The target was a bacterial MaoC-like domain-containing protein. Its site was a patch of strands and adjoining helices and loops, approached by an antibody Fv.

Target sequence: MSIKISEYCIEDLYDGLSRRFEFVVTDQMMKNFSNISGDFNPLHINNEYAKLKGFDGVVVYGGLLISQISQIIGMHLPGDNSLWNGLSVNFIKPLMVGQKAIIEAIVVHVSKATSSFKLNIKILHNNVIILKGSAEVVIL

Starting Fv: VH: QVQLQQPGAELVKPGASVKLSCKASGYTFTRSNINWVKQRPGQGLEWIGNIFPKNGKAHYNEKFKNKATLTVDTSSSTAYMQLSSLTSDDSAVYYCANLKIPEQYWGQGTLVTVSA VL: DIVMTQAAPSVPVTPGESVSISCRSSKSLDDDDDFIYVYWFLQRPGQSPQLLIYRASNRASGVPDRFSGSGSGTAFTLRISRVEAEDVGVYYCLQALSDDLTFGAGTKLELK

Co-folded model of the target and the binder:
């Protein structure tokens, strides 16, 4: 299966242009993120601890959710020639391992002269917002 | 190193036209707009328009729509601005600029003098 | 067109003082969050304009931290703490919310 990278130039972008994909966070993804980040907080790795804290099990890393923002920017909107220059996020609800999620990025402003644009980003599980944010992206 | 090279000066007669050049180097010319800016002696900056080199599409300040024509030559990485029907009001320094953030690049400007 | 107004054509300053330069827009230049399409430039005598601040509050590459920008909506401020002799020149605001870019008329910073 070939990896497809989108390529938008600044003149191709318009308000309302959007991309989305589905993902599921697996136990292996959680283990990989623990190792990459060095974040071994028991909330993310110990089911018993997380249950004692009132969750249904280990909680997906906020940083792992942000990594999906990196993917939608770098691969899809705009894809190639992108520089992720700014991010603002709020974590609204926790996501549990194994839950199906959808990430959506929507262009909401294009500054053609500066070769930059703003994305609004949502991550949803069953139509409930998990993460809400915005990103500034520069086209190189 | 990114550079926008402009000639230093042009002396022209009233009623004539002049074509100003802006040669880009050190970045991918086709992926960034080139902006043109006018500055009369002792006065402020005024945006003329820009052009996207990949498709040659220009966008103009309405004030300059009948004065300036923007073009590009992608094979030489050069942007051009032609000024027509020159008058003394056109005597100014003209900059070309890549206004990309977080780092922009400006030419040194071309002084156009319209001598009556 | 969005009009950018710099009400003060010049501001005298003594080296070491702090100074603020104001810019107002005829239309709001921000959206619902932290992206504000205002830019500040310094043009030193005999030089091309130099970007100081992008998106209202972010310093451009190589700009000293004594320069800061603030504001939202229609009112924006460039602040220079501890002014130095090299800060002399004309300061311009620019909006890039619209595809029709507009500069303010400029504010000249003069040593006293």
């Amino acid at each position: 299966m070939s990896i497809k990278i989108s390529e938008y130039c600044i003149e191709d972008l318009y308000d309302g242009l959007s991309r989305r994909f589905e993902f599921v966070v697996t136990d292996q993804m959680m283990k990989n993120f623990s190792n990459i980040s060095g974040d071994f907080n028991p909330l993310h790795i110990n089911n018993e601890y997380a249950k004692l804290k009132g969750f249904d099990g280990v909680v997906v890393y906020g940083g792992l959710l942000i990594s999906q923002i990196s993917q939608i920017i770098g691969m899809h909107l705009p894809g190639d020639n992108s520089l992720w220059n700014g991010l603002s996020v709020n974590f609204i609800k926790p996501l549990m391992v194994g839950q199906k999620a959808i990430i959506e990025a929507i262009v909401v402003h294009v500054s053609k002269a500066t070769s930059s644009f703003k994305l609004n980003i949502k991550i949803l599980h069953n139509n409930v917002i998990i993460l809400k944010g915005s990103a500034e992206v520069v086209i190189l | 190193q990114v550079q926008l090279q402009q000639p230093g000066a042009e002396l022209v007669k009233p009623g004539a036209s002049v074509k100003l050049s802006c040669k880009a180097s050190g970045y991918t010319f086709t992926r960034s707009n080139i902006n043109w800016v006018k500055q009369r002696p002792g006065q402020g900056l005024e945006w003329i328009g820009n052009i996207f080199p990949k498709n040659g599409k220009a966008h103009y300040n309405e004030k300059f729509k009948n004065k300036a024509t923007l073009t590009v030559d992608t094979s030489s990485s050069t942007a051009y601005m032609q000024l027509s029907s020159l008058t003394s009001d056109d005597s100014a320094v003209y900059y070309c600029a890549n206004l990309k953030i977080p780092e922009q690049y400006w030419g040194q400007g071309t002084l156009v003098t319209v001598s009556a | 067109d969005i009009v950018m107004t710099q009400a003060a054509p010049s501001v005298p300053v003594t080296p070491g003082e702090s100074v603020s330069i104001s810019c107002r827009s005829s239309k709001s230049l921000d959206d619902d969050d932290d992206f504000i399409y205002v830019y500040w430039f310094l043009q030193r005598p005999g030089q091309s304009p130099q970007l100081l601040i992008y998106r209202a509050s972010n310093r451009a590459s190589g700009v000293p931290d004594r320069f800061s920008g603030s504001g939202s909506g229609t009112a924006f401020t460039l602040r220079i703490s501890r002014v130095e002799a090299e800060d002399v020149g004309v300061y311009y605001c620019l909006q890039a919310l619209s595809d029709d870019l507009t500069f303010g008329a400029g504010t000249k910073l003069e040593l006293k």

All structures and binding effects here were computed, and none was measured. Numbering runs sequentially along each chain. Residues marked heavy or light are the antibody's, and unmarked ones are the target's. Each round mutated the incumbent, the best design up to that point.

Round 1 combined heavy Ile101→Arg and light Asp31→Tyr. The isoleucine had rested on Thr114, Ser116 and Val138, and the aspartate had formed a salt bridge with Lys118. For this variant, the interface was predicted to bind worse. No reliable placement emerged, so putting charge against Val138 and removing it from beside Lys118 were only possible causes.

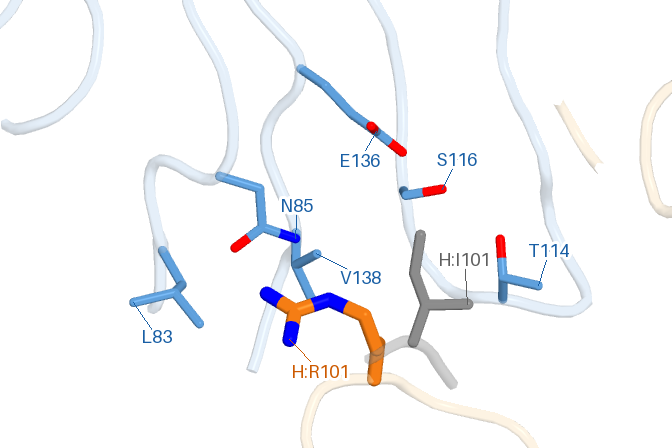
Heavy Ile101→Arg near Thr114, Ser116 and Val138, with the old side chain gray, the new one orange and target residues blue. Throughout, dashed lines are the polar contacts of just the one model drawn; the text counts only contacts that most of the models share.

Round 2 paired heavy Asn33→His with heavy Lys100→Arg. The asparagine had hydrogen-bonded to the Lys112 backbone, and the lysine had lain against Ser115 and Val138. The variant showed greatly improved predicted binding and became the incumbent. Heavy His33 kept the backbone bond, hydrogen-bonded to Glu11 and packed against both residues, while heavy Arg100 extended to Leu140. Heavy Ile101 also gained a backbone bond with Thr114. Both larger side chains probably helped span gaps, though neither was tested alone.

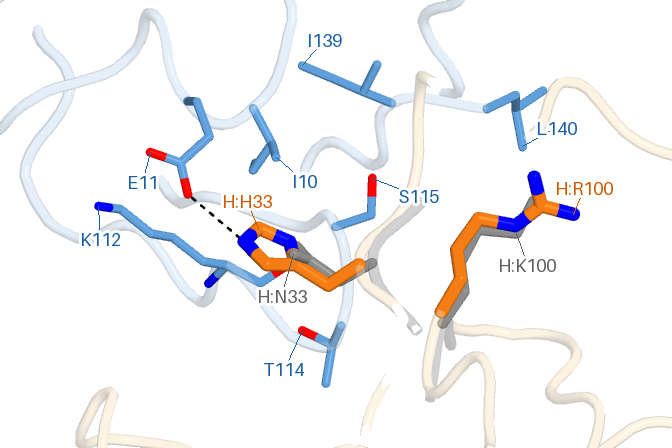
Heavy Asn33→His and Lys100→Arg with Glu11, Lys112, Ser115 and Leu140.

Round 3 tried heavy His33→Asp, Leu99→Ile and Ile101→Thr. The histidine had linked Glu11 and Lys112, the leucine had grazed Ala113 and Thr114, and the isoleucine had held Thr114, Ser116 and Val138. The model indicated severely impaired binding. The variant found no dependable position on the target. Repulsion between the new aspartate and Glu11 was one plausible contributor.

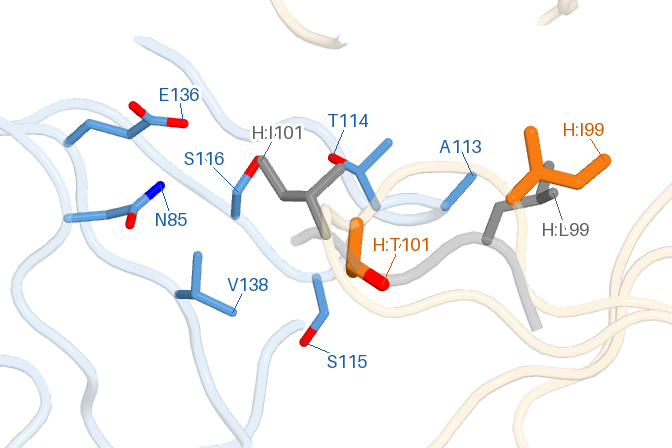
Heavy Ile101→Thr and Leu99→Ile, laid onto the earlier design's pose, near Ala113, Thr114 and Val138.

Round 4 introduced heavy Phe52→Trp, heavy Lys54→Glu and light Asp33→Glu. The phenylalanine had covered Cys9, Ile10 and Glu11, the lysine had brushed Cys9, and the aspartate had bonded to Lys118 and Ser134. The computed verdict was that binding worsened. The tryptophan reached only the same residues, and neither glutamate held a lasting contact. The lost light-chain bonds may have mattered, as may extra negative charge near acidic Glu11.

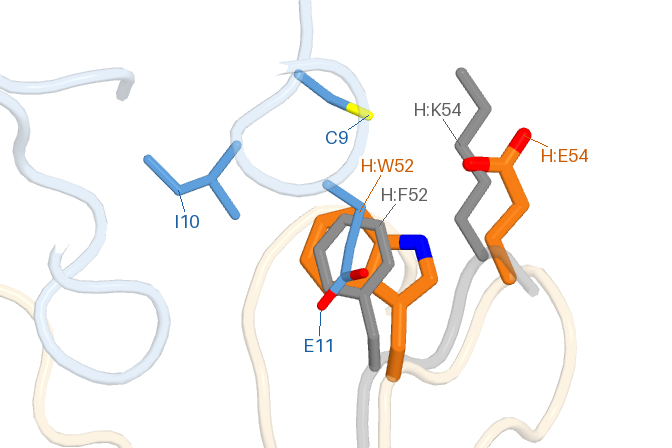
Heavy Phe52→Trp and Lys54→Glu beside Cys9, Ile10 and Glu11.

Round 5 made heavy Asn55→Val, light Asp34→Ser and light Phe35→Val. The first two had only skimmed Glu11 and Ser88, respectively, while the phenylalanine had lain across Lys118 and Ser134 through Glu136. With these in place, predicted binding was about the same as for the incumbent, which stayed. Light Val35 retained Lys118 and Glu136, and the other new residues made little or no contact. A new salt bridge from heavy Lys57 to Glu11 may have offset the reduced packing.

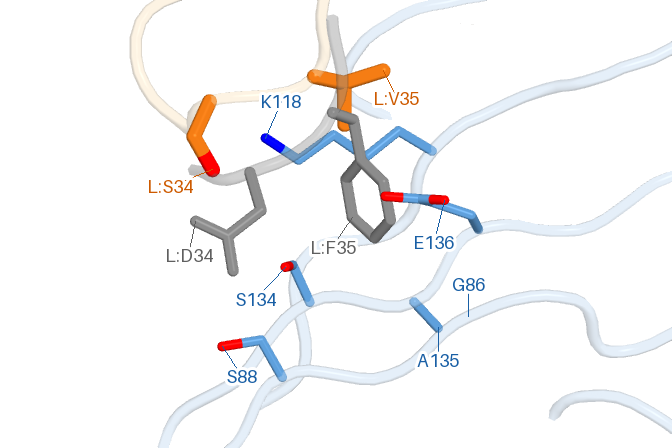
Light Phe35→Val and Asp34→Ser near Ser88, Lys118 and Glu136.

Round 6 brought heavy Ser32→His, heavy Asn55→Lys and light Tyr37→Gly. The serine had lacked a stable contact, the asparagine had skimmed Glu11, and the tyrosine had leaned on His109. For this variant, the interface was predicted to bind better, and all three mutations were carried forward. Heavy His32 hydrogen-bonded to Ser115 and packed against Ile139 and Leu140. Heavy Lys55 paired with Asp12 and heavy Lys57 with Glu11, suggesting that positive charge suited this acidic helix. The glycine touched nothing but apparently made room for light Phe35 to reach His109 and Ser111.

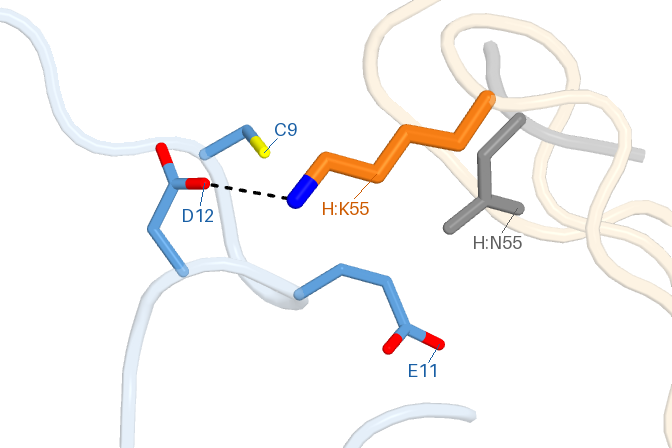
Heavy Asn55→Lys with Cys9, Glu11 and Asp12.

Round 7 tested heavy Ile101→Leu, heavy Pro102→Gln and light Leu97→Tyr. The isoleucine had sat on Thr114, Ser116 and Val138, the proline had made no regular contact, and the leucine had engaged His109 through packing and a backbone bond. The variant showed improved modelled binding and replaced the incumbent. Heavy Leu101 packed on Ser116 and Val138 and bonded backbone to backbone with Thr114, heavy Gln102 hydrogen-bonded to Asn85, and light Tyr97 preserved the His109 contacts. Light Asp31 gained bonds to Lys118. The added polar contacts may have contributed, but no mutation could be credited individually.

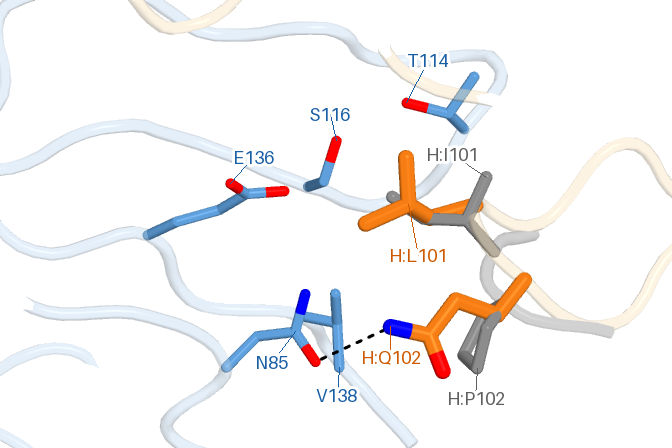
Heavy Ile101→Leu and Pro102→Gln among Asn85, Thr114, Ser116 and Val138.

Round 8 applied heavy Leu101→Pro and Gln102→Ile, replacing the residues bonded to Thr114 and Asn85. The model's output was impaired binding. The proline packed on Thr114 and Val138 and the isoleucine on Leu83 and Val138, but both hydrogen bonds vanished, as did the salt bridges from light Asp31 and Asp34 to Lys118. Proline restricts the backbone and lacks an amide hydrogen, so it may have fitted this loop position poorly.

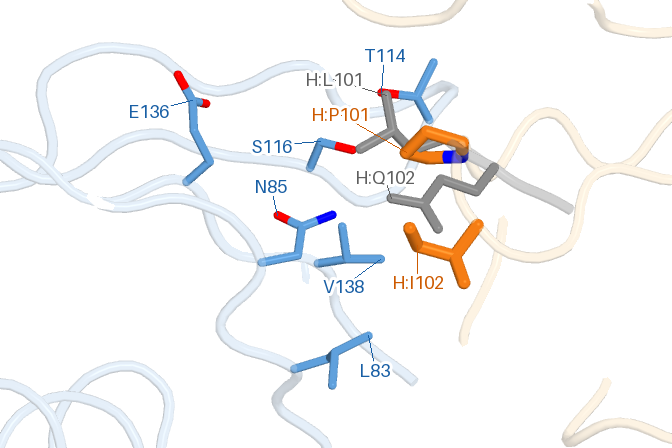
Heavy Leu101→Pro and Gln102→Ile with Leu83, Asn85, Thr114 and Val138.

Round 9 combined heavy Ile34→Met, heavy Glu103→Phe and light Gly37→Tyr, at positions with no consistent target contact. The predicted verdict was worsened binding. The methionine stayed off the target, and heavy Phe103 reached Leu83. The restored tyrosine took His109 and Ser111 from light Phe35, which also lost Ser116. The two light-chain rings seemed to compete for one surface, although the heavy mutations could also have been responsible.

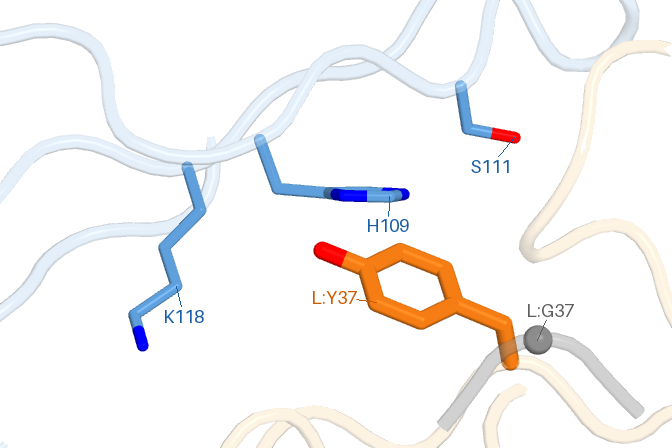
Light Gly37→Tyr near His109, Ser111 and Lys118.

Round 10 made heavy Arg31→Gln, light Tyr97→His and light Leu101→Trp. The arginine had hydrogen-bonded to Asn81 and the Leu140 backbone, the tyrosine had held His109, and the leucine had rested on Ala113. With these in place, binding was predicted to be far weaker than for the incumbent. The glutamine merely packed against Ile139, and both new rings hardly met their partners. Bonds to Asn85 and the Lys118 backbone also went. Glutamine may have been too short, or tryptophan too bulky beside Ala113.

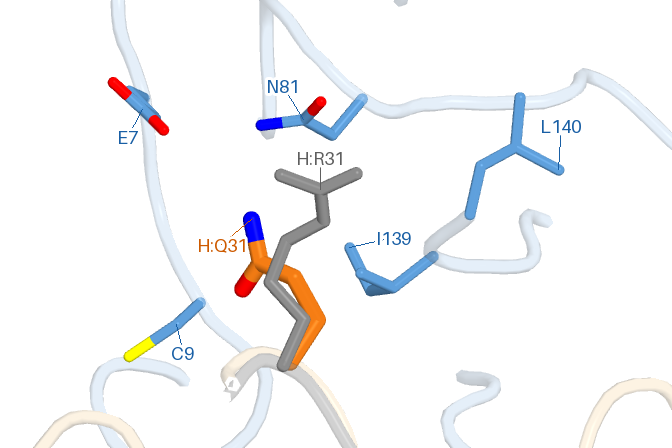
Heavy Arg31→Gln near Asn81, Ile139 and Leu140.

Round 11 tried heavy Phe52→Trp, heavy Leu99→Ile and light Arg55→Ile. The phenylalanine had covered Cys9 through Glu11, the leucine had grazed Ala113 and Thr114, and the arginine had bonded to Ser116 and Glu136. For this variant, the interface was expected to bind far worse. Its placement was too uncertain to read contacts from. Isoleucine could not have kept the Glu136 salt bridge, but both heavy mutations had also appeared in earlier setbacks.

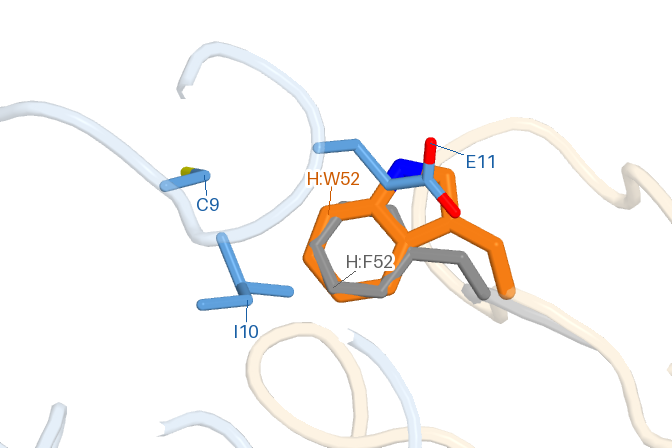
Heavy Phe52→Trp beside Cys9, Ile10 and Glu11.

Round 12 introduced heavy Arg31→Met, His33→Asp and Arg100→His. Heavy Arg31 had bonded to Asn81 and Leu140, heavy His33 had linked Glu11 and Lys112, and heavy Arg100 by now only brushed Ala113 through Ser115 and Leu140. The variant showed sharply reduced predicted binding. No convincing complex formed. As in round 3, aspartate may have repelled Glu11, and methionine was unlikely to reproduce arginine's hydrogen bonds.

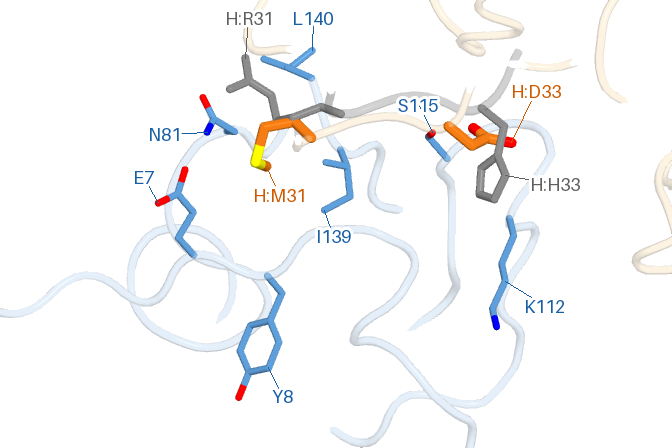
Heavy Arg31→Met and His33→Asp near Asn81, Lys112 and Leu140.

Round 13 paired heavy Arg100→Leu with light Tyr39→Asn. The arginine had made only glancing contacts, and the tyrosine had packed against Thr114. The model reported impaired binding. The leucine reached Val138, but the asparagine scarcely met Thr114. Heavy His32 lost Ile139, and the Lys118 salt bridges disappeared. The smaller side chains may have let the antibody shift.

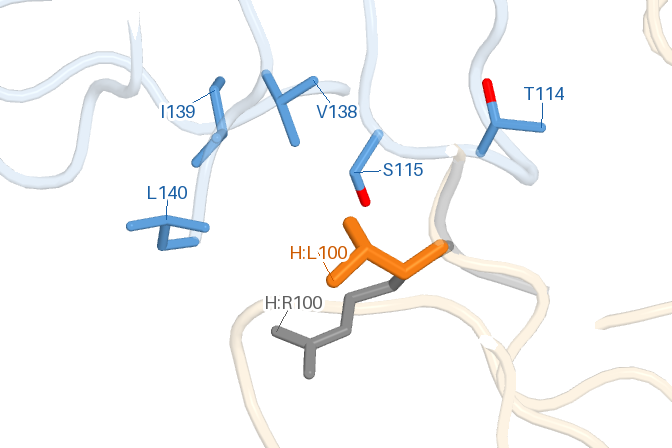
Heavy Arg100→Leu near Thr114, Val138 and Leu140.

Round 14 tested heavy Gln102→Thr, light Phe35→Trp and light Tyr97→His. The glutamine had bonded to Asn85, the phenylalanine had spanned His109, Ser111, Ser116 through Lys118 and Glu136, and the tyrosine had held His109. The computed verdict was roughly steady binding, and the incumbent stayed. Both new rings kept their predecessors' contacts, which suggested that light Tyr97→His alone did not explain round 10. The threonine only grazed Asn85 and the Lys118 salt bridges were lost, so neither interaction appeared indispensable.

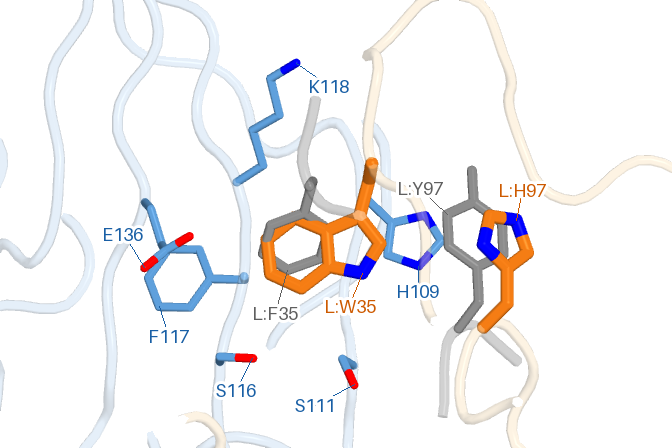
Light Phe35→Trp and Tyr97→His with His109, Ser111, Lys118 and Glu136.

The best design overall came from round 7. It carried heavy His32, His33, Lys55, Arg100, Leu101 and Gln102, with light Gly37 and Tyr97. It was predicted to bind far better than the starting Fv, though its modelled interface was only moderately certain.

Final Fv: VH: QVQLQQPGAELVKPGASVKLSCKASGYTFTRHHINWVKQRPGQGLEWIGNIFPKKGKAHYNEKFKNKATLTVDTSSSTAYMQLSSLTSDDSAVYYCANLRLQEQYWGQGTLVTVSA VL: DIVMTQAAPSVPVTPGESVSISCRSSKSLDDDDDFIGVYWFLQRPGQSPQLLIYRASNRASGVPDRFSGSGSGTAFTLRISRVEAEDVGVYYCLQAYSDDLTFGAGTKLELK

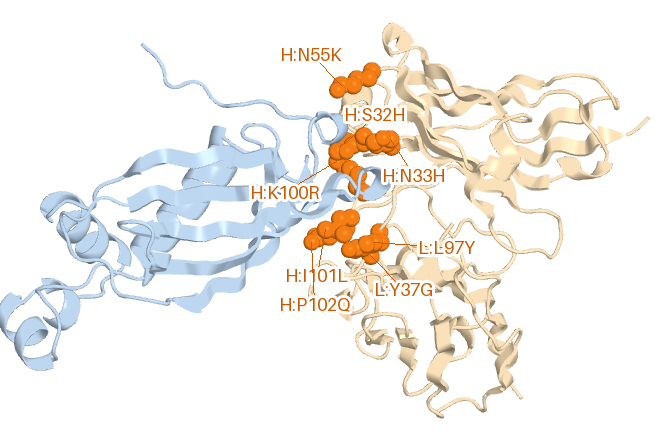
The final complex, with the target pale blue, the antibody pale orange and side chains that differ from the start as orange spheres.

The predictions favored a heavy chain that met Glu11 and Asp12 with hydrogen bonding and positive charge, from heavy His33, Lys55 and Lys57, beside the ring of heavy Phe52. Near the target's C-terminus they favored hydrogen-bond donors, heavy Arg31 and His32, and against Val138 an aliphatic side chain such as heavy Leu101. On the light chain they favored Arg55 opposite Glu136, Tyr39 on Thr114, Leu101 on Ala113, and an aromatic at position 35 given room by Gly37. Light aspartates complemented Lys118 but seemed less critical, and light 97 accepted several side chains.

With the caveat that mutations were always tested in groups, the predictions argued against acidic residues near Glu11, tryptophan at heavy 52 or light 101, isoleucine at heavy 99, and arginine, threonine or proline at heavy 101. They also disfavored giving up the arginines at heavy 31, heavy 100 and light 55.